# Nanobody variants against the GIY-YIG domain of UvrC

The target was the GIY-YIG domain of UvrABC system protein C, a DNA repair nuclease, from Methanococcoides burtonii. The site combined a helical surface with an exposed strand and nearby loops.

Target sequence: ELPGVYLMKDISDNIIYIGKAKSLKKRVSQYFQSSKNHSSKTRAMVRKIADVDYIVTESEVAALILEANLVKKNRPHYNI

Starting nanobody (VHH): DVQLQASGGGSVQAGGSLRLSCVASQNVLNILVVGWYRQVPGSQRERVALIKGDRIAYAGSVEGRFTISRDNAKNSIYLQMNNLKPEDSAVYYCRALSEHAYWGQGTQVTVSS

Predicted starting complex, target first:
Amino acid sequence: ELPGVYLMKDISDNIIYIGKAKSLKKRVSQYFQSSKNHSSKTRAMVRKIADVDYIVTESEVAALILEANLVKKNRPHYNI
Amino acid sequence: DVQLQASGGGSVQAGGSLRLSCVASQNVLNILVVGWYRQVPGSQRERVALIKGDRIAYAGSVEGRFTISRDNAKNSIYLQMNNLKPEDSAVYYCRALSEHAYWGQGTQVTVSS
Repeated sequence: ELPGVYLMKDISDNIIYIGKAKSLKKRVSQYFQSSKNHSSKTRAMVRKIADVDYIVTESEVAALILEANLVKKNRPHYNI
Repeated sequence: DVQLQASGGGSVQAGGSLRLSCVASQNVLNILVVGWYRQVPGSQRERVALIKGDRIAYAGSVEGRFTISRDNAKNSIYLQMNNLKPEDSAVYYCRALSEHAYWGQGTQVTVSS
């Protein structure tokens, strides 16, 4: 699986959360599995997700840097 | 996994209509979000239309001309495209969001002036 950054978007095409992962596909799928282990904030976010975009990076370090930059730029609602 | 098979593309003159179809391997009611995207070579894929539950959203450039729908009995998602313009020419992809985000194979739409 590929490391990188994922961008959660709502139905209006707004970015609502940005995260990084060692394996993008596995990390994103965890959000859509049973919600009993999710916080109430995470459940609220999952209900709003209408699309997910991926940015594959060359390494986990690159993913960390890219994620930090995108969070600062976009200030997504669920990234506090 | 969800498998998506898109069809219905083709060539049409400006002002014409096409209907795209996408058949899903799972019941479309069990899929959280279904939609259509398009891509012109050299550009990023762009959102065209989505259905999430009872909500439908369109890109501004297609609103009023395109209609997305689903037929649960046939596990199908449709895009009715009316009053087509040359700028609508693209490869159209259906997309499903369930446990993962899935793409269908593209179908080419070509609109000549």

Numbering is sequential along each chain and follows no antibody scheme. All structures and outcomes here were predicted by a model, and none came from experiment.

Initially, the binder's CDR1 met target Phe32 and Ala50, while CDR2 met Ile11, Arg47 and Ile49. CDR3 reached target Lys25, Phe32 and Ala50 to Val52, and the framework touched Asp10, Ile11, Asp13 and Asp51. Each variant carried swaps made to the best binder so far, called the baseline.

## CDR1 and CDR3 around target Phe32

The first variant was R95G/S98N. Binder Arg95 had formed a salt bridge with target Asp51 and a hydrogen bond to the Val52 backbone, while Ser98 had grazed target Phe32. So edited, the binder was predicted to bind far less strongly. It had no reliable pose, plausibly because glycine removed a charged anchor and loosened the loop.

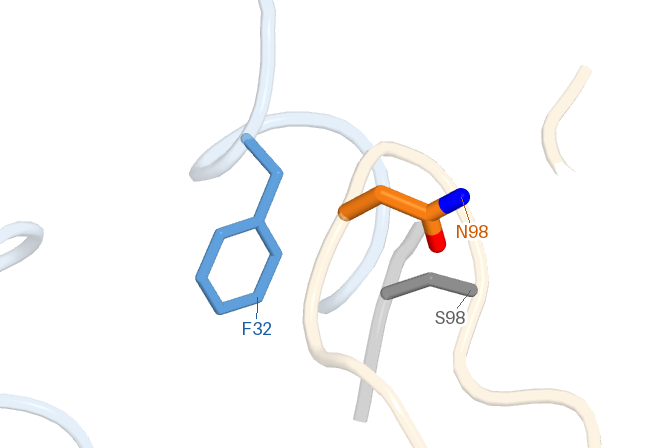
S98N near target Phe32, with the old side chain gray, the new one orange and target residues blue. Each close-up shows one of several predicted models, with close polar atoms joined by dashes; the description keeps to bonds found in a majority of the models.

In L32I/L97I/E99L, binder Leu32 had packed against target Phe32, Leu97 against Phe32 and Ala50, and Glu99 had brushed Val28, Ser29 and Phe32. Predicted binding strength was lower than the baseline's. All three new side chains touched target Phe32, Leu99 also reached Gln33, and Ile97 traded Ala50 for Asp51. Branching nearer the backbone may have fitted position 97 less well.

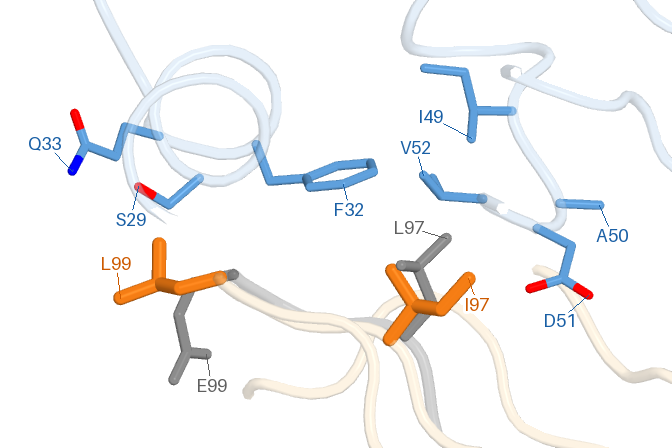
L97I and E99L near target Phe32, Gln33, Ala50 and Asp51.

L32I/V34I paired the same swap against target Phe32 with one at binder Val34, which had no lasting contact. The modelled complex seemed about as tightly bound. Ile32 kept the Phe32 contact and Ile34 made none, although binder Leu97 lost target Ala50. These conservative swaps appeared tolerated together.

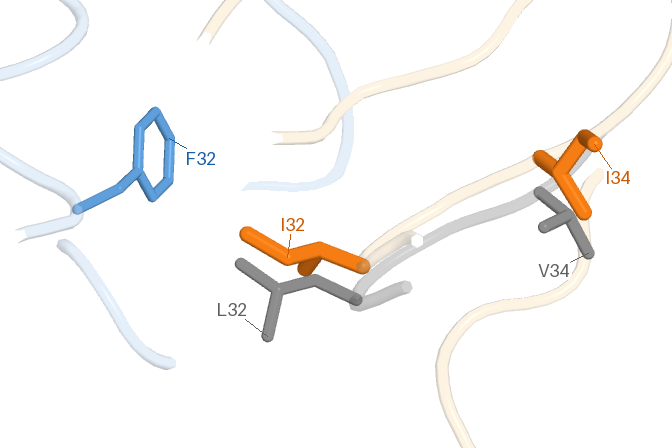
L32I and V34I with target Phe32.

L32S/L50Q/H100F replaced binder Leu32 on target Phe32, Leu50 at the edge of target Ala50, and His100 on target Lys25. The predicted consequence was greatly weakened binding. The model could not place this variant confidently. Turning two leucines polar may have removed needed hydrophobic surface.

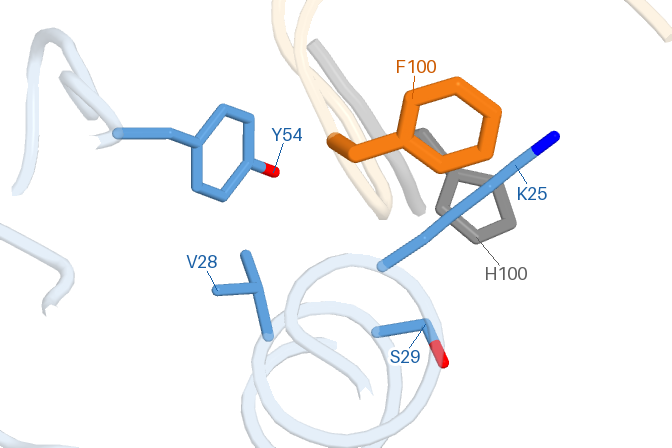
H100F, overlaid on the baseline pose, with target Lys25, Val28 and Tyr54.

V33T/V34I/S98R changed binder Val33, which had rested on target Ala50, along with the noncontacting Val34 and the marginal Ser98. This binder was expected to bind much less strongly. No dependable pose emerged. Since V34I had been tolerated, suspicion fell on the hydroxyl beside target Ala50 or the bulky charge at position 98.

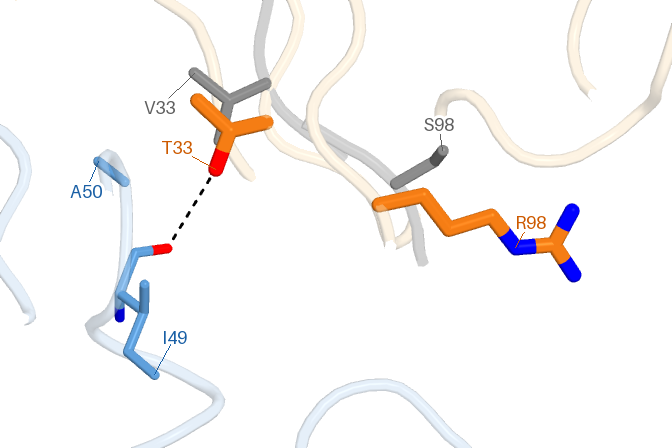
V33T and S98R with target Ile49 and Ala50.

## CDR2 and the tip of CDR3

In L50A/K52N, binder Leu50 had lightly touched target Ala50, and Lys52 had hydrogen-bonded to the backbone of target Arg47 and Ile49. Computed binding strength fell below the baseline's. The pose was uncertain, but asparagine was probably too short to reach both carbonyls as lysine had.

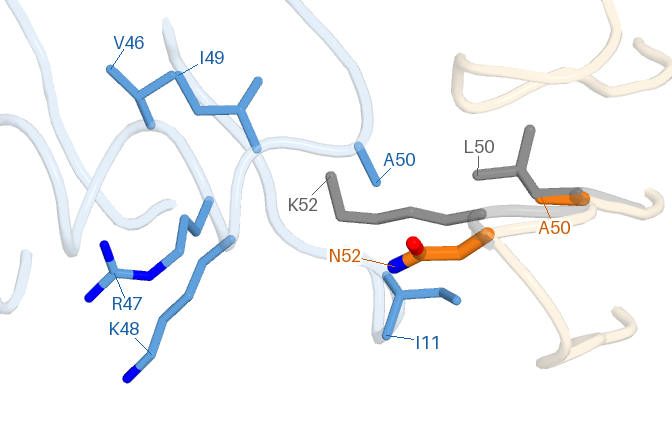
L50A and K52N, overlaid on the baseline pose, with target Arg47, Ile49 and Ala50.

R55E/E99D/H100F altered binder Arg55 on target Ile11, Glu99 near target Ser29, and His100 on target Lys25. The predicted complex seemed more tightly bound, and this variant became the baseline. Phe100 packed against target Lys25, Val28 and Tyr54, Asp99 made a backbone hydrogen bond with Ser29, and Glu55 only skimmed Ile11. Binder Asp1 gained a salt bridge to target Lys25, and Leu50 settled against Ile11 and Ala50. The phenyl ring plausibly suited its largely nonpolar surroundings, although no swap was tested alone.

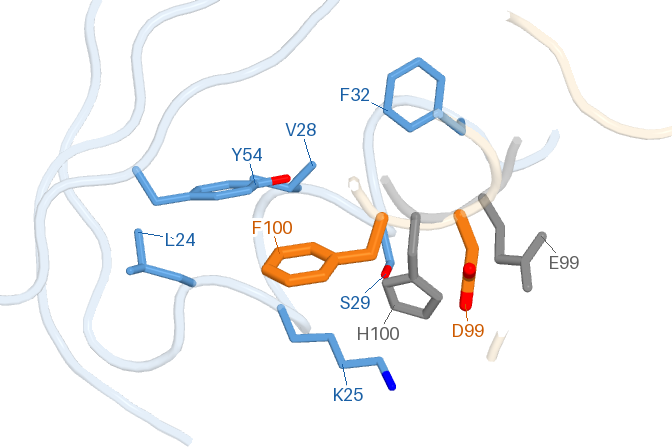
H100F and E99D with target Lys25, Val28, Ser29 and Tyr54.

L32I/L97E/F100Y changed binder Leu32 on target Phe32, Leu97 on Phe32 and Ala50, and the newly installed Phe100. The computed consequence was a large loss of binding. No trustworthy pose was found. A carboxylate at position 97 would have faced nonpolar groups close to target Asp51, making L97E the likeliest cause.

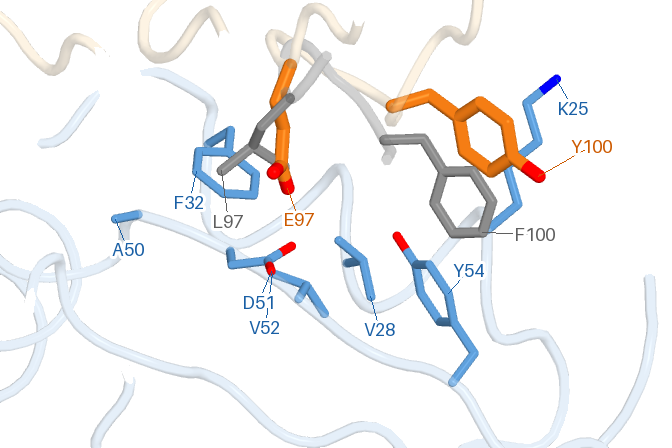
L97E and F100Y with target Phe32, Ala50, Asp51 and Tyr54.

## CDR1 and the other binding loops

In L32I/V33A, the original binder residues had packed against target Phe32 and Ala50, respectively. The edited binder was predicted to bind more strongly and became the baseline. Both contacts survived, and binder Phe100 additionally reached target Leu24, while backbone hydrogen bonds from binder Lys52 to Lys48 and from Asp99 to Ser29 disappeared. L32I had been neutral alongside V34I, so the smaller Ala33 may have allowed closer seating.

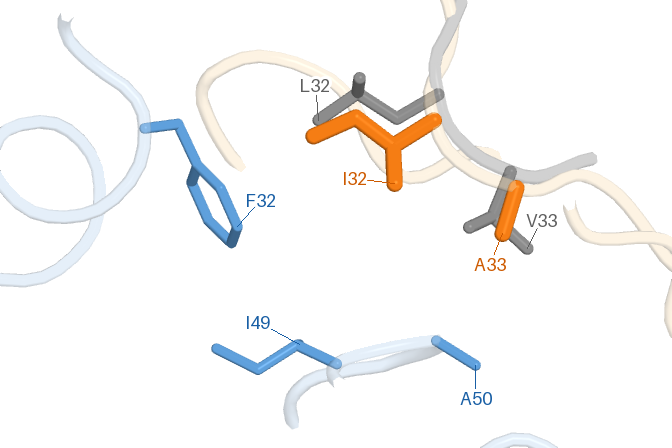
L32I and V33A with target Phe32, Ile49 and Ala50.

A57V/L97N/D99T replaced binder Ala57 on target Ile11, Leu97 on Phe32, Ile49 and Ala50, and Asp99, then only loosely near the target helix. Predicted binding strength was far below the baseline's. Val57 kept its contact, and Thr99 hydrogen-bonded to target Ser29 and Tyr54. Asn97 bonded to the target Ala50 backbone but left Phe32 and Ile49, and binder framework links to Lys25, Asp51 and Asp10 broke. New polar contacts apparently could not replace the lost packing and anchors.

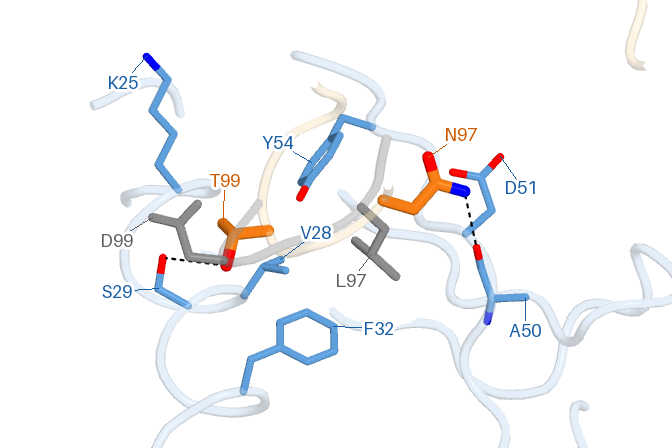
L97N and D99T with target Ser29, Phe32, Ala50 and Tyr54.

I31L/V34I changed two binder residues that had no persistent target contact. The modelled complex seemed more tightly bound, and both swaps were carried forward. Neither new side chain engaged the target steadily, though binder Leu97 gained packing against target Asp51. The contacts did not really explain the gain, which may have reflected internal loop packing.

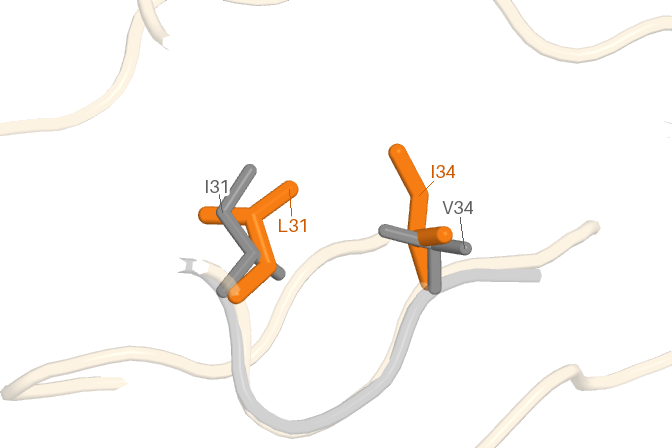
I31L and V34I, with no target residue close enough to be drawn.

## The target's helical surface and exposed strand

In I32K/D99L/F100L, binder Ile32 had touched target Phe32, Asp99 had shared a main-chain hydrogen bond with Ser29, and Phe100 had contacted Leu24, Lys25, Val28 and Tyr54. The predicted consequence was much weaker binding. Lys32 still touched target Phe32, but Leu99 lost steady contact and Leu100 shifted to Val28, Phe32 and Val52. The salt bridge from binder Asp1 also broke. Without the ring, CDR3 may have slipped out of position.

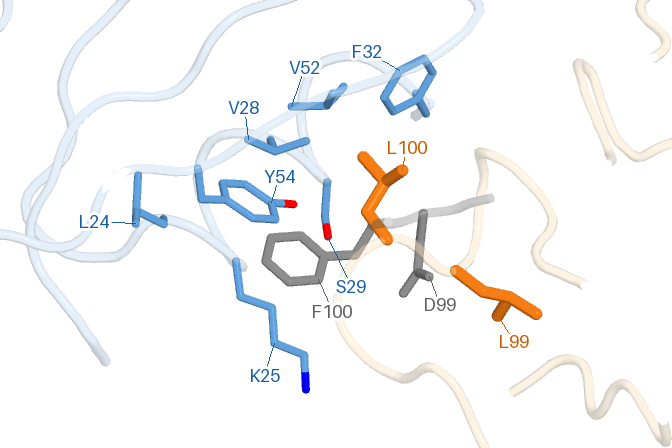
D99L and F100L with target Leu24, Val28, Ser29, Phe32 and Tyr54.

K52Q/F100M replaced that ring together with binder Lys52, which had bonded to the target Arg47 and Ile49 backbone and packed along Lys48 to Ala50. So edited, the binder was expected to bind far less strongly. Gln52 retained only the Ile49 bond and Ala50 packing, while Met100 touched only target Lys25. A neutral amide and a flexible chain each seemed an incomplete substitute.

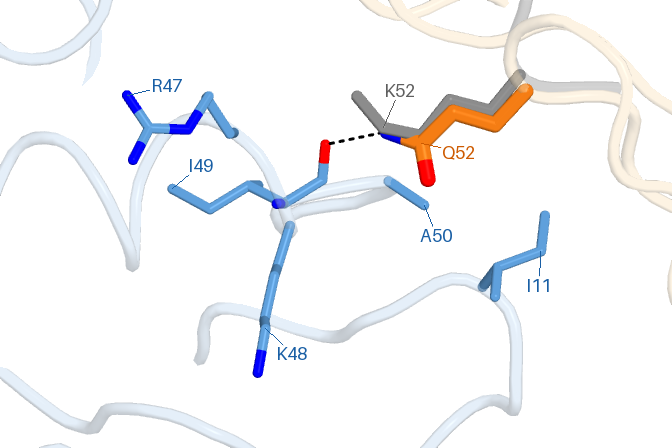
K52Q with target Arg47, Lys48, Ile49 and Ala50.

F100N/Y102P altered binder Phe100 in its four-residue patch and Tyr102, which had grazed target Lys25. Computed binding strength was much lower than the baseline's. The variant lacked a credible pose. Asparagine offered little nonpolar surface, and proline may have distorted the base of CDR3.

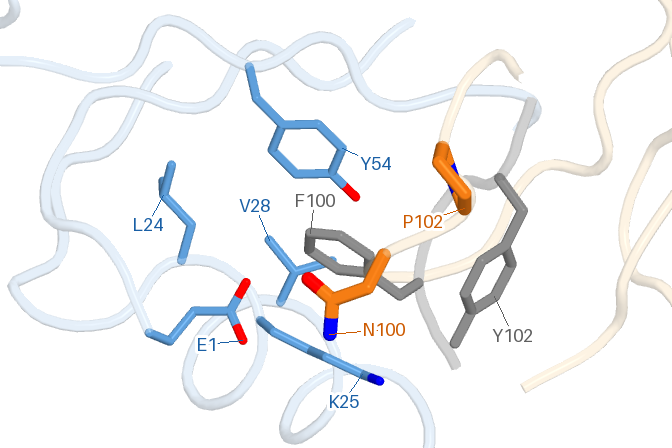
F100N and Y102P, overlaid on the baseline pose, with target Leu24, Lys25, Val28 and Tyr54.

In L97Y/A101W, binder Leu97 had contacted target Phe32 and Ile49 to Val52, while Ala101 had packed on target Tyr54 and made a backbone hydrogen bond with it. The predicted complex seemed far more loosely bound. Trp101 took over much of the leucine's site, leaving Tyr97 with only target Phe32, and binder Ile32 and Ala33 lost their contacts. The two large rings probably forced a rearrangement.

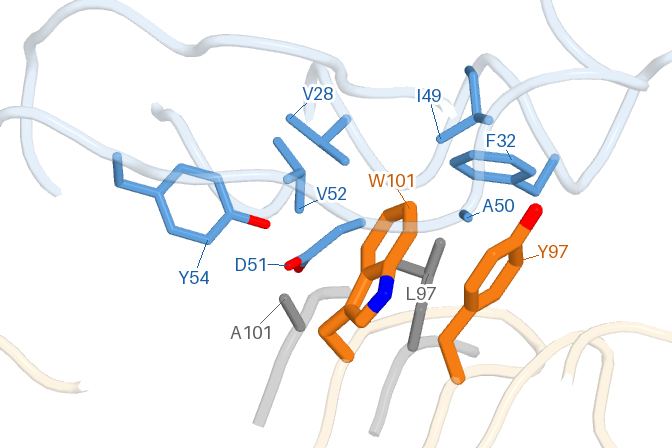
L97Y and A101W with target Phe32, Ile49, Val52 and Tyr54.

R95Y/D99Y replaced binder Arg95, by then salt-bridged to target Asp51 and Asp53, and Asp99 beside target Ser29. The modelled consequence was sharply weakened binding. Tyr95 hydrogen-bonded to target Asp51 and the Val52 backbone, while Tyr99 kept a bond to Ser29 and packed against Phe32 and Gln33. Losing both salt bridges was the likeliest cost, as neutral hydrogen bonds could not offset the acidic pair's charge.

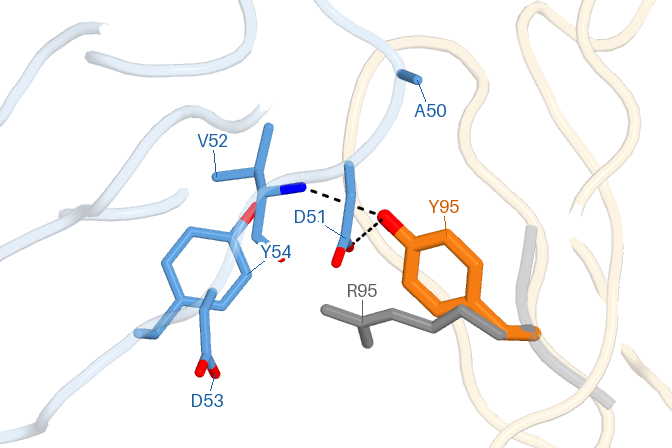
R95Y with target Asp51, Val52 and Asp53.

D99N/F100Y changed binder Asp99, bonded through its main chain to target Ser29, and Phe100 in the patch around target Val28. This binder was predicted to bind about as strongly, and the baseline stayed. Asn99 preserved the bond and added another to Ser29, and Tyr100 kept all four ring contacts. Position 99 apparently needed no charge, and the tolerated tyrosine further implicated L97E in the earlier loss.

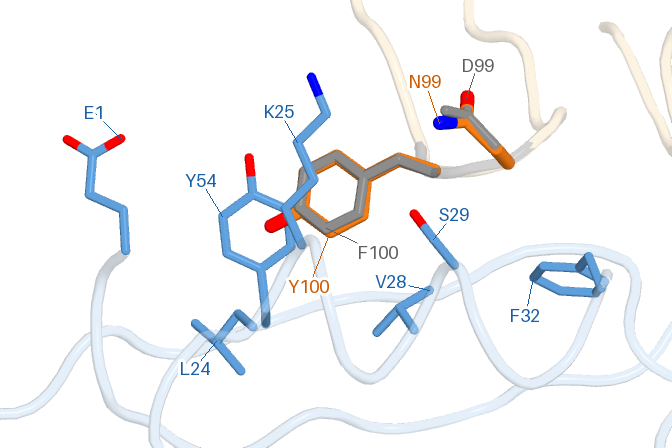
D99N and F100Y with target Leu24, Lys25, Val28, Ser29 and Tyr54.

F100V/A101L replaced binder Phe100 and Ala101, both of which had touched target Tyr54. Predicted binding strength was far lower than the baseline's. Val100 only brushed target Lys25 and Ser29, Leu101 moved to Val52, and binder Asp1 lost its salt bridge. Valine was probably too short for the patch, and leucine may have been too bulky beside Tyr54.

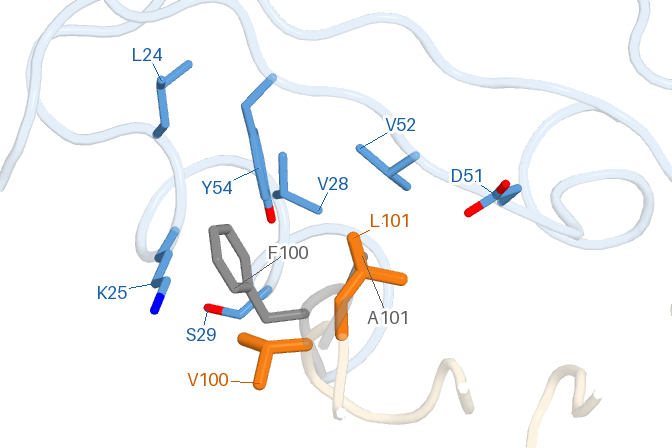
F100V and A101L with target Lys25, Ser29, Val52 and Tyr54.

## The interface as a whole

The best design carried I31L/L32I/V33A/V34I/R55E/E99D/H100F. It had a confidently modelled interface and was predicted to bind far more strongly than the starting nanobody.

Final sequence: DVQLQASGGGSVQAGGSLRLSCVASQNVLNLIAIGWYRQVPGSQRERVALIKGDEIAYAGSVEGRFTISRDNAKNSIYLQMNNLKPEDSAVYYCRALSDFAYWGQGTQVTVSS

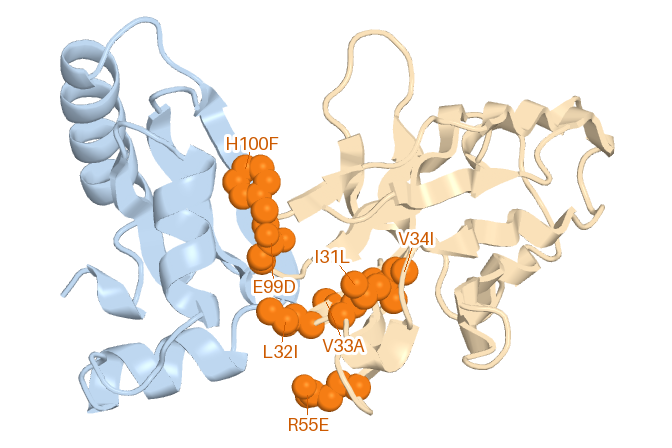
The final complex, with the target pale blue, the binder pale orange and side chains that differ from the start as orange spheres.

Because swaps always came in groups, preferences at single positions remained inferences. The predictions favored an aromatic ring, Phe or Tyr, at binder position 100 against target Leu24, Lys25, Val28 and Tyr54. They favored leucine at 97 between target Phe32 and the strand, with Ile or Leu at 32 and small alanines at 33 and 101. Asp or Asn served at 99, where the backbone bonded to target Ser29.

Around this core, the predictions favored binder Arg95 facing target Asp51 and Asp53, and the long, positively charged Lys52 reaching the target Arg47 and Ile49 backbone. The best design also held framework links from binder Asp1 to target Lys25, Tyr37 to Asp51, and Arg47 to Asp10, Ile11 and Asp13. The predictions disfavored variants that neutralized position 52 or 95, made 32 or 97 polar, removed the ring at 100, or enlarged 101, even when new contacts formed.